Interviewer: The target is nicotinamide-nucleotide amidase: MAPDRLDEDLANELLAKGLTVATAESCTAGLVAARLADRPGSSAYLVGGFVTYSNAAKISQLGVDADVLAEHGAVSEPVALAMARGARHRLETSFGISTTGVAGPGGGTPEKPVGLVHVAVSGPGGDAHLRLMLPGDRRRVRSDTVTELLRLLLDQARALP

The starting minibinder is: METHENVKVIELPDGWVALKYKRKDGIEVSRYLPSESIELKEDENIVESYAKGVKSKPAFAQRPSKKAVDEVKKIVEKARSQ

Predicted structure:
């Protein structure tokens, strides 16, 4: 889906159903919230968000369980889900949405290479998660993460009555 | 809905299920839904909770729409027929 169609379709769906969103961002560092905020009228559904770059911030701000972080690492499905749930709970929104990944150029390992990103949506119809392996440089990985997360959010919103 | 690969239905605590599959473009997806959204079969690849801190019990869950349930059912039915 082209970015302008995605953004418009998402906004229309959220507005039509009276749904609200909170963000929990690590590797995207506010780009998700910024992308949502670029659209006029976004204050009707974008409540706020968290940029939790460190594990300590994930624990203190989003309530991510320290044992989960220790066991799985920050770039993982369990942590992405916990971040999304944490934002949703803290800001009492319909949806919480999250990003955690290795944008590069450094920071990768054989087990968690550059381009590995986990994204999650927590919402009233349940939770959803994507494991992404994104090509390109740091800028491209971060921007494609935002696009894929918003596509997931749109899918989850459309599935509600 | 397109055919998905490696579809698994995993029973989770507190009346939840995980639906895990791979999209045609290779993206790995997990969906976490109330168990009443899908019929569970005992001989499927049921896996216990895979993370102590990951509990798929949403605090404010609404009943999923018929459309959402039907989409999940189609994914599972295609996997079961393979």
């Amino acid at each position: 889906m082209a970015p302008d169609r995605l953004d418009e379709d998402l906004a229309n769906e959220l507005l039509a159903k009276g749904l609200t969103v909170a963000t929990a961002e690590s590797c995207t560092a506010g780009l998700v919230a910024a992308r949502l905020a670029d659209r006029p009228g976004s204050s009707a559904y974008l409540v706020g968000g968290f940029v939790t770059y460190s594990n300590a911030a994930k624990i203190s701000q989003l309530g991510v369980d320290a044992d989960v972080l220790a066991e799985h690492g920050a770039v993982s499905e369990p942590v992405a889900l916990a971040m999304a749930r944490g934002a949703r709970h803290r800001l009492e929104t319909s949806f919480g949405i999250s990003t955690t990944g290795v944008a590069g150029p450094g920071g990768g390992t054989p087990e968690k290479p550059v381009g590995l990103v986990h994204v999650a949506v927590s919402g009233p119809g349940g939770d959803a998660h994507l494991r992404l392996m994104l090509p390109g440089d740091r800028r491209r990985v971060r921007s494609d993460t935002v696009t894929e997360l918003l596509r997931l959010l749109l899918d989850q919103a459309r599935a509600l009555p | 809905m397109e055919t998905h690969e490696n579809v698994k239905v995993i029973e989770l605590p507190d009346g939840w299920v995980a639906l895990k599959y791979k999209r045609k473009d290779g993206i790995e997806v997990s969906r976490y839904l109330p168990s009443e959204s899908i019929e569970l079969k005992e001989d499927e690849n049921i896996v216990e909770s895979y993370a102590k801190g990951v509990k798929s019990k949403p605090a404010f869950a609404q009943r999923p729409s018929k459309k959402a349930v039907d989409e999940v059912k189609k994914i599972v039915e295609k996997a079961r027929s393979q």

Designer: Every structure and outcome here reflects a computed view of the interface, not a laboratory measurement.

Interviewer: Would Y50L with F60V make the binder better?

Designer: Probably not; the prediction looks unchanged. Leucine at loop position 50 rests against target E77 as tyrosine does, so the ring seems dispensable. Strand position 60 only grazes the target either way.

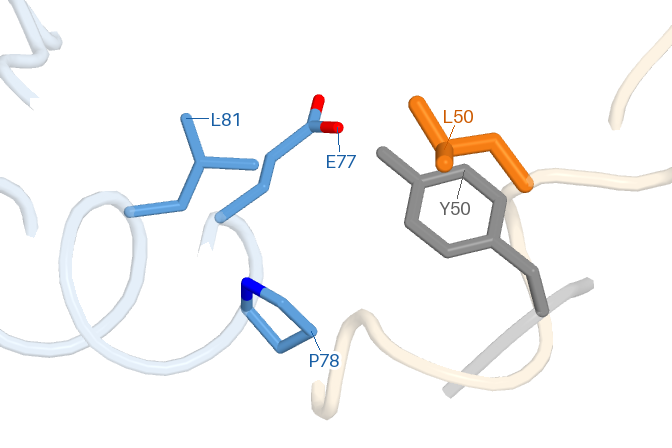
Y50L near target E77, P78 and L81, with the old side chain gray, the new one orange and target residues blue. Only one of the repeated predictions is pictured each time, with dashes for its possible hydrogen bonds; the description keeps to bonds found in a majority of the models.

Interviewer: I only have budget for improvements. Does R23F with Y32G qualify?

Designer: It doesn't; predicted binding goes down, and the pose is uncertain. Both are strand positions. Binder R23 only skims target E148, but Y32 hydrogen-bonds to target E77, packs against L81 and pairs backbones with D127. Glycine removes that side chain and may loosen the strand, though R23F could contribute.

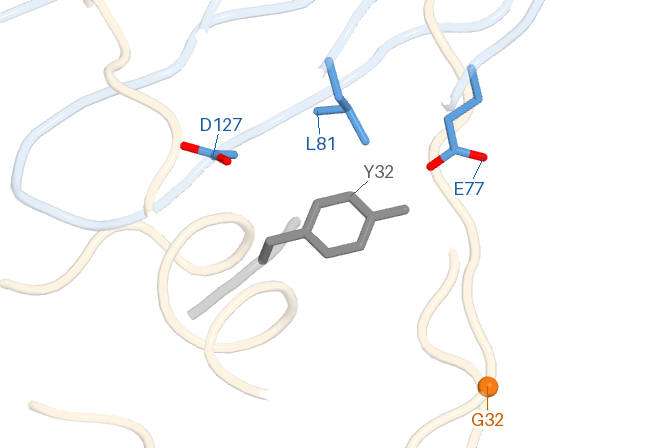
Y32G laid onto the earlier pose, near target E77, L81 and D127.

Interviewer: Were the binder to carry E28Y and K55Y, how would it fare?

Designer: Likely worse than the running best, with no reliable pose. Binder strand residue E28 pairs backbones and forms a salt bridge with target R131, while loop residue K55 just brushes target R85. Tyrosine cannot supply glutamate's charge, a plausible cause.

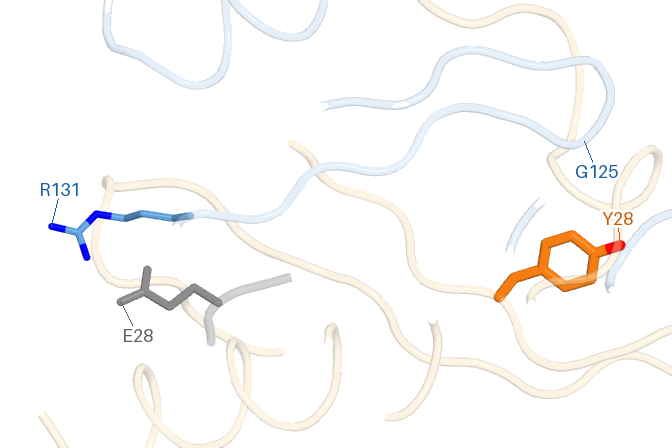
E28Y laid onto the earlier pose, near target G125 and R131.

Interviewer: With W16H and P64A, would binding get stronger?

Designer: Yes, far stronger in the prediction, making this the running best. Strand position 16 loses its packing against target G126, and loop position 64 has no lasting contact either way. The pose shifts: binder R31 meets target A128, V54 meets target P161, and K57 hydrogen-bonds to target R158's backbone. Binder Q62 and A68 release target P124 and A159. The new seating may explain the gain, but neither replacement is isolated.

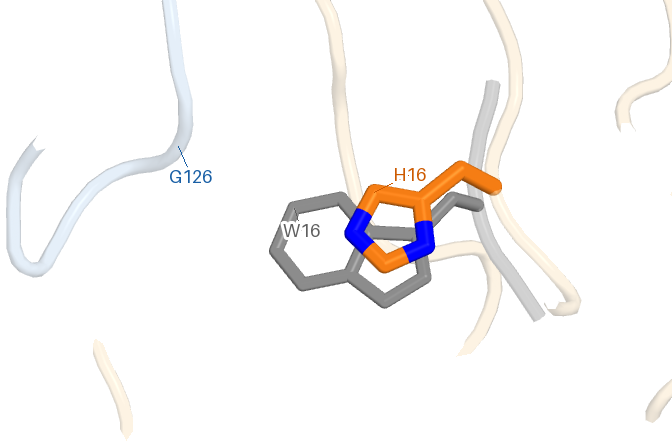
W16H near target G126.

Interviewer: Would H16W with Q62M improve on that?

Designer: Probably, yes, by a large predicted margin, and both carry forward. Neither strand position holds a steady target contact before or after, so contacts don't explain it. With tryptophan restored, histidine appears unnecessary.

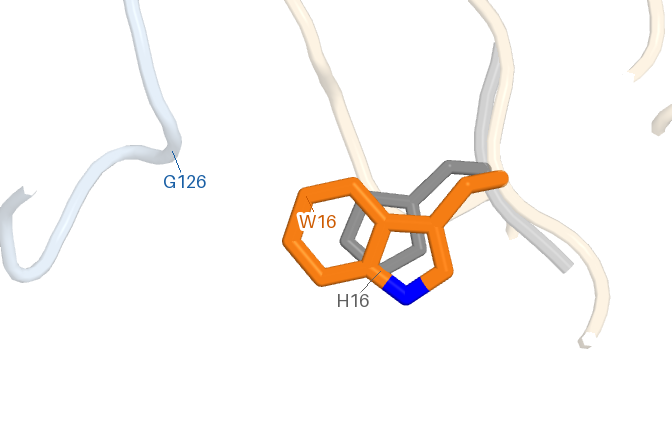
H16W near target G126.

Interviewer: Does S49A with Y50W earn a place in my budget?

Designer: It doesn't; modelled binding drops. Alanine at strand position 49 comes just within reach of target G125, while loop position 50 has no stable contact with either ring. The interface offers no clear cause.

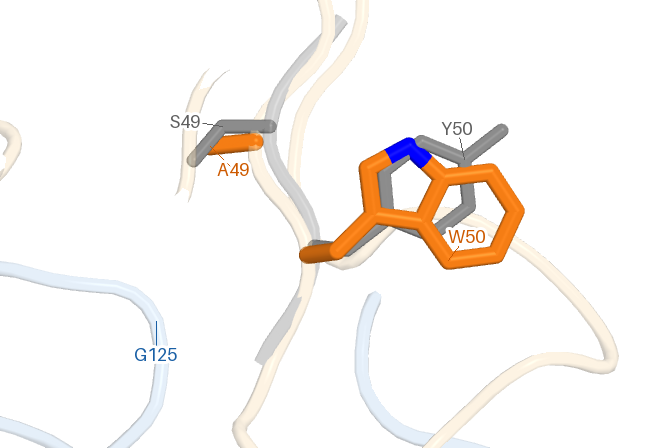
S49A and Y50W near target G125.

Interviewer: How would K24E with D43E fare against the running best?

Designer: Likely on par. Neither loop position engages the target before or after, which may be why a charge reversal and a longer acid are tolerated.

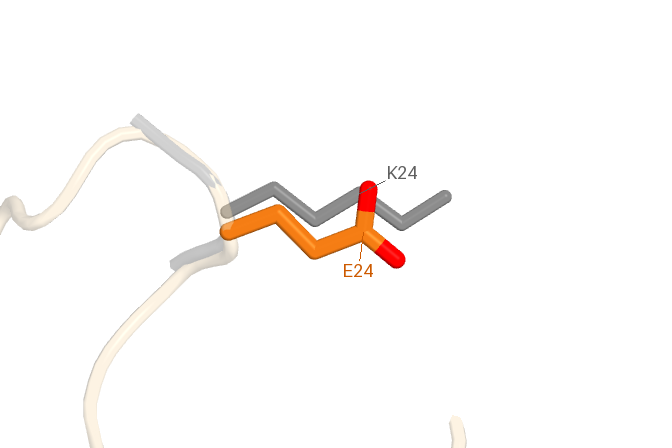
K24E, with no target residue close enough to draw.

Interviewer: If the binder carried A18V, S35R and D43E, would binding strengthen?

Designer: Yes, it is predicted to, and this becomes the running best. Strand position 18 and loop positions 35 and 43 make no persistent target contact, old or new, although binder W16 now packs against target R85. Valine's preference for strands might help indirectly, but no single replacement can take the credit.

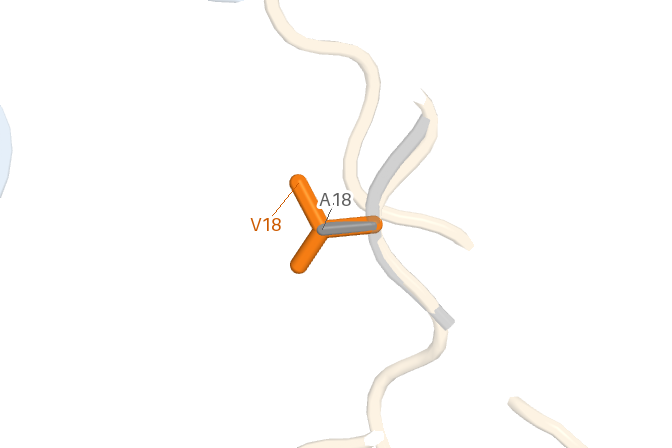
A18V, with no target residue within drawing range.

Interviewer: Would V29A, R31L and A59R make a better design?

Designer: Probably not; the prediction looks worse. All are strand positions. Alanine at 29 scarcely reaches target L130, where valine packs. Leucine at 31 keeps target A128 but loses the hydrogen bond to Q156. Binder R59 takes up bonding to Q156 and packs against target G125 and A159, apparently without compensating. Binder K57 also loses target P161.

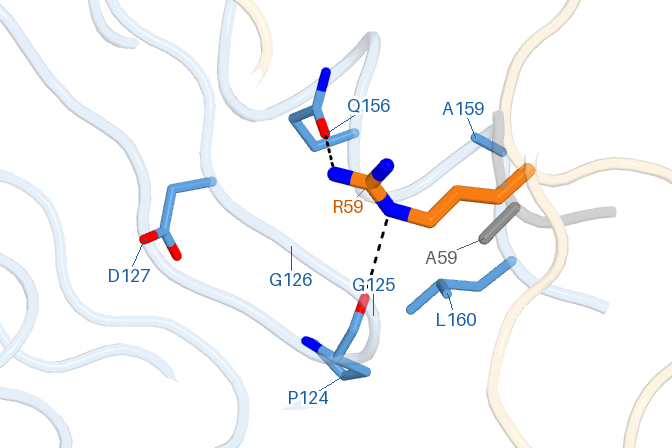
A59R near target G125, Q156 and A159.

Interviewer: Does R23E with K57M qualify as an improvement?

Designer: It doesn't; predicted binding falls steeply. Position 23 loses its faint contact with target L130 and E148, and loop position 57 leaves target P161. The pose shifts, separating binder R31 from target A128. Both replacements remove positive charge, which might matter near acidic E148 and the target's chain end.

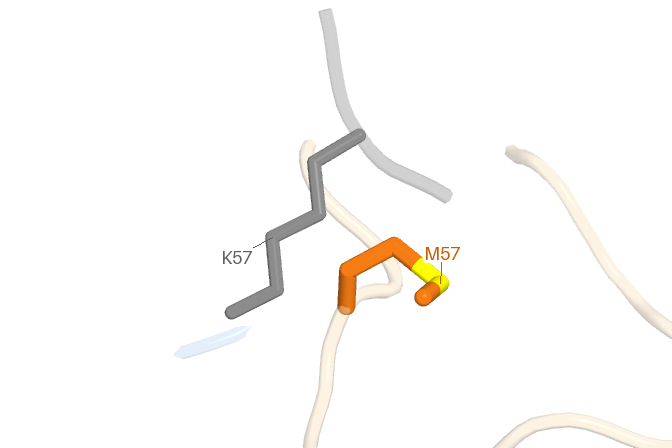
K57M with the old binder laid onto the new pose and no target residue close enough to draw.

Interviewer: Were the binder to carry Y32K and K57W, how would it compare?

Designer: Likely far worse, and in a different pose. Lysine at 32 forms a salt bridge with target E77 but loses tyrosine's packing and the backbone bond to target D127. Position 57 moves from target P161 to R158 and A159. A charge pair seems a poor substitute for the ring, though the bulky tryptophan may also disturb the fit.

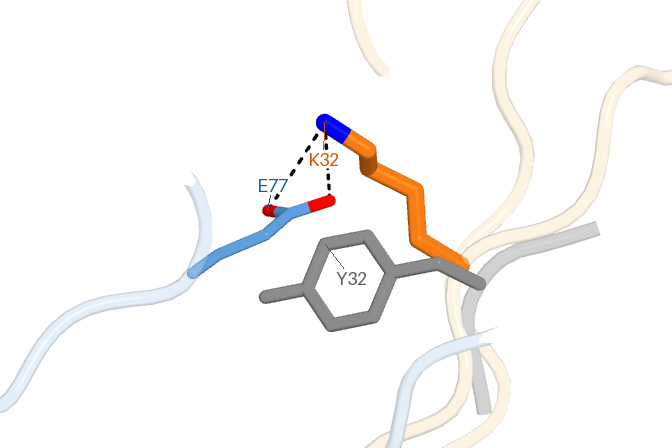
Y32K near target E77, with the old binder laid onto the new pose.

Interviewer: Would Y32F with K57Y strengthen binding?

Designer: No, it is expected to weaken greatly. Phenylalanine preserves the packing and backbone pairing but lacks the hydroxyl that bonds to target E77. Tyrosine at 57 still lies against target P161. The lost hydrogen bond is a natural suspect, but lysine's charge disappears too.

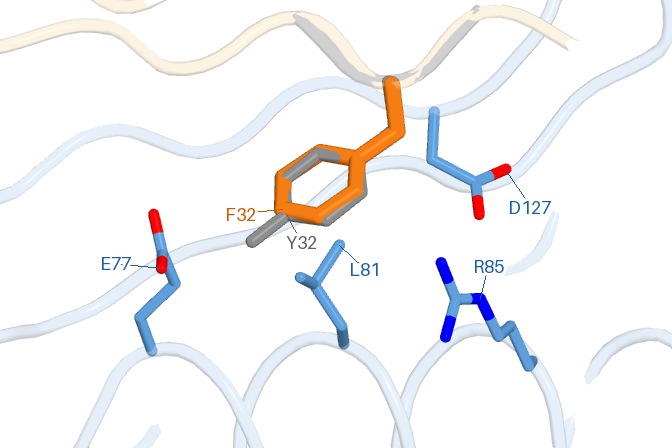
Y32F near target E77, L81, R85 and D127.

Interviewer: Would H4N with S49A make the binder better?

Designer: Probably not; the prediction looks level. Loop position 4 stays disengaged and position 49 loses a glancing contact with target G125, while binder A51 and K57 pick up target P124 and A159. This hints that Y50W is the costly partner in the earlier S49A design.

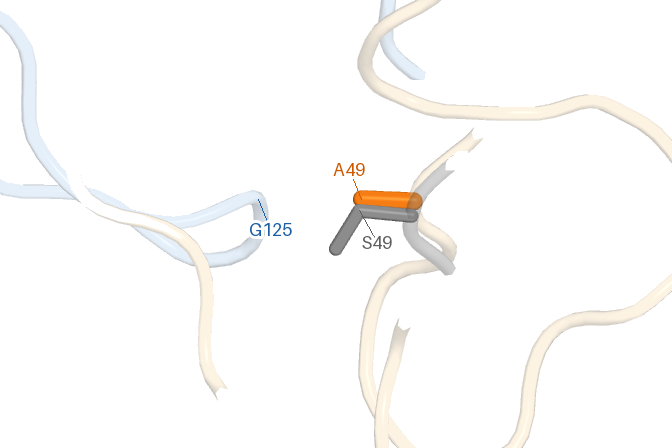
S49A near target G125.

Interviewer: Is V29M with K57M worth the budget?

Designer: It isn't; computed binding goes down. The methionines maintain packing against target L130 and P161, respectively, while binder W16 trades target R85 for D127. Those contacts leave the cause unclear; valine's compact shape or lysine's charge could matter.

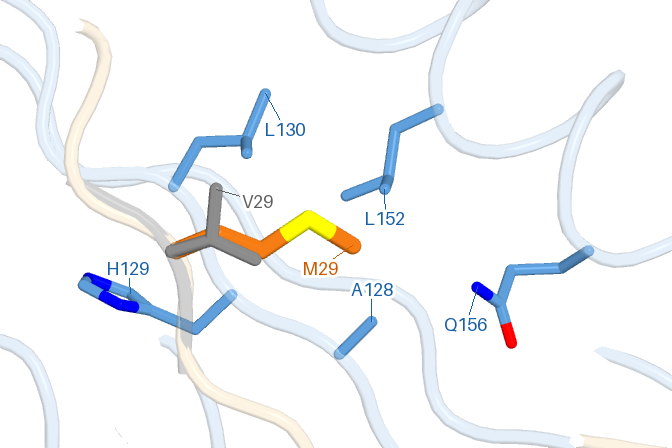
V29M near target A128, H129, L130, L152 and Q156.

Interviewer: How would R31W with K57N fare against the running best?

Designer: Likely far worse. Tryptophan at 31 loses arginine's hydrogen bond to target Q156 and only grazes D127 and A128. The shorter asparagine hardly reaches target P161. Both sites may prefer long, flexible, positive side chains, although their effects are entangled.

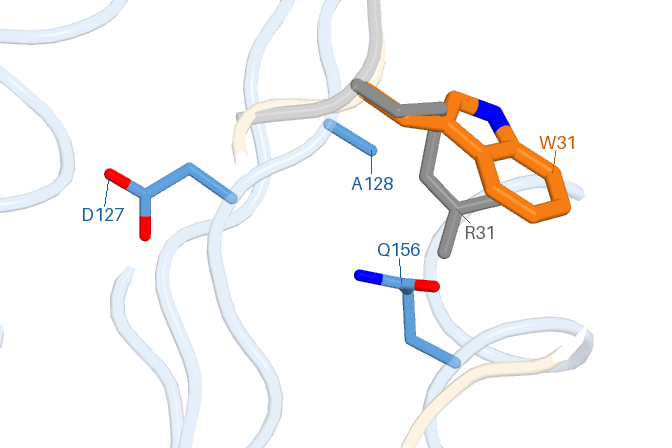
R31W near target D127, A128 and Q156.

Interviewer: Which design is best overall?

Designer: The one carrying A18V, S35R, D43E, Q62M and P64A, with W16 restored. It is predicted to be far better than the start, with a confidently modelled interface: METHENVKVIELPDGWVVLKYKRKDGIEVSRYLPRESIELKEEENIVESYAKGVKSKPAFAMRASKKAVDEVKKIVEKARSQ

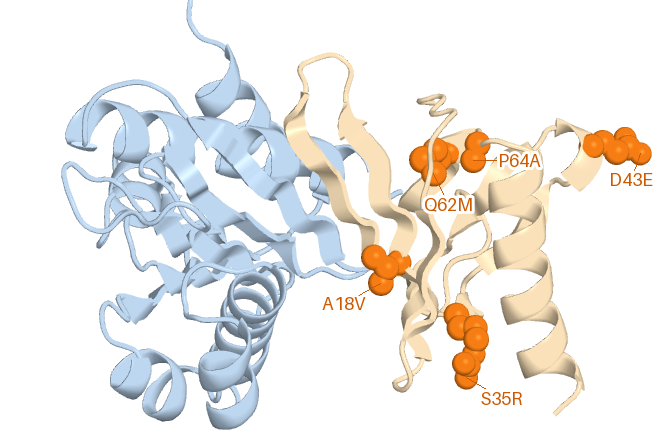
The final complex, with the target pale blue, the binder pale orange and side chains that differ from the start as orange spheres.

Interviewer: What does this target want from a binder?

Designer: The predictions favor a strand whose E28, S30 and Y32 pair backbones with target R131, H129 and D127. Along it, they favor branched hydrophobic I27 and V29 against target L130, an acid at 28 for target R131, and arginine at 31 for target A128 and Q156. Tyrosine at 32 offers a ring for target L81 and a hydroxyl for E77, which binder K20 and S30 also engage. Beyond that strand, binder W16 meets target R85, while V54 and K57 meet target P161.

The predictions discourage replacing binder E28, V29, R31, Y32 or K57, although each warning comes from combined replacements. They favor preserving that core and varying positions with little direct contact, where the modelled gains arise.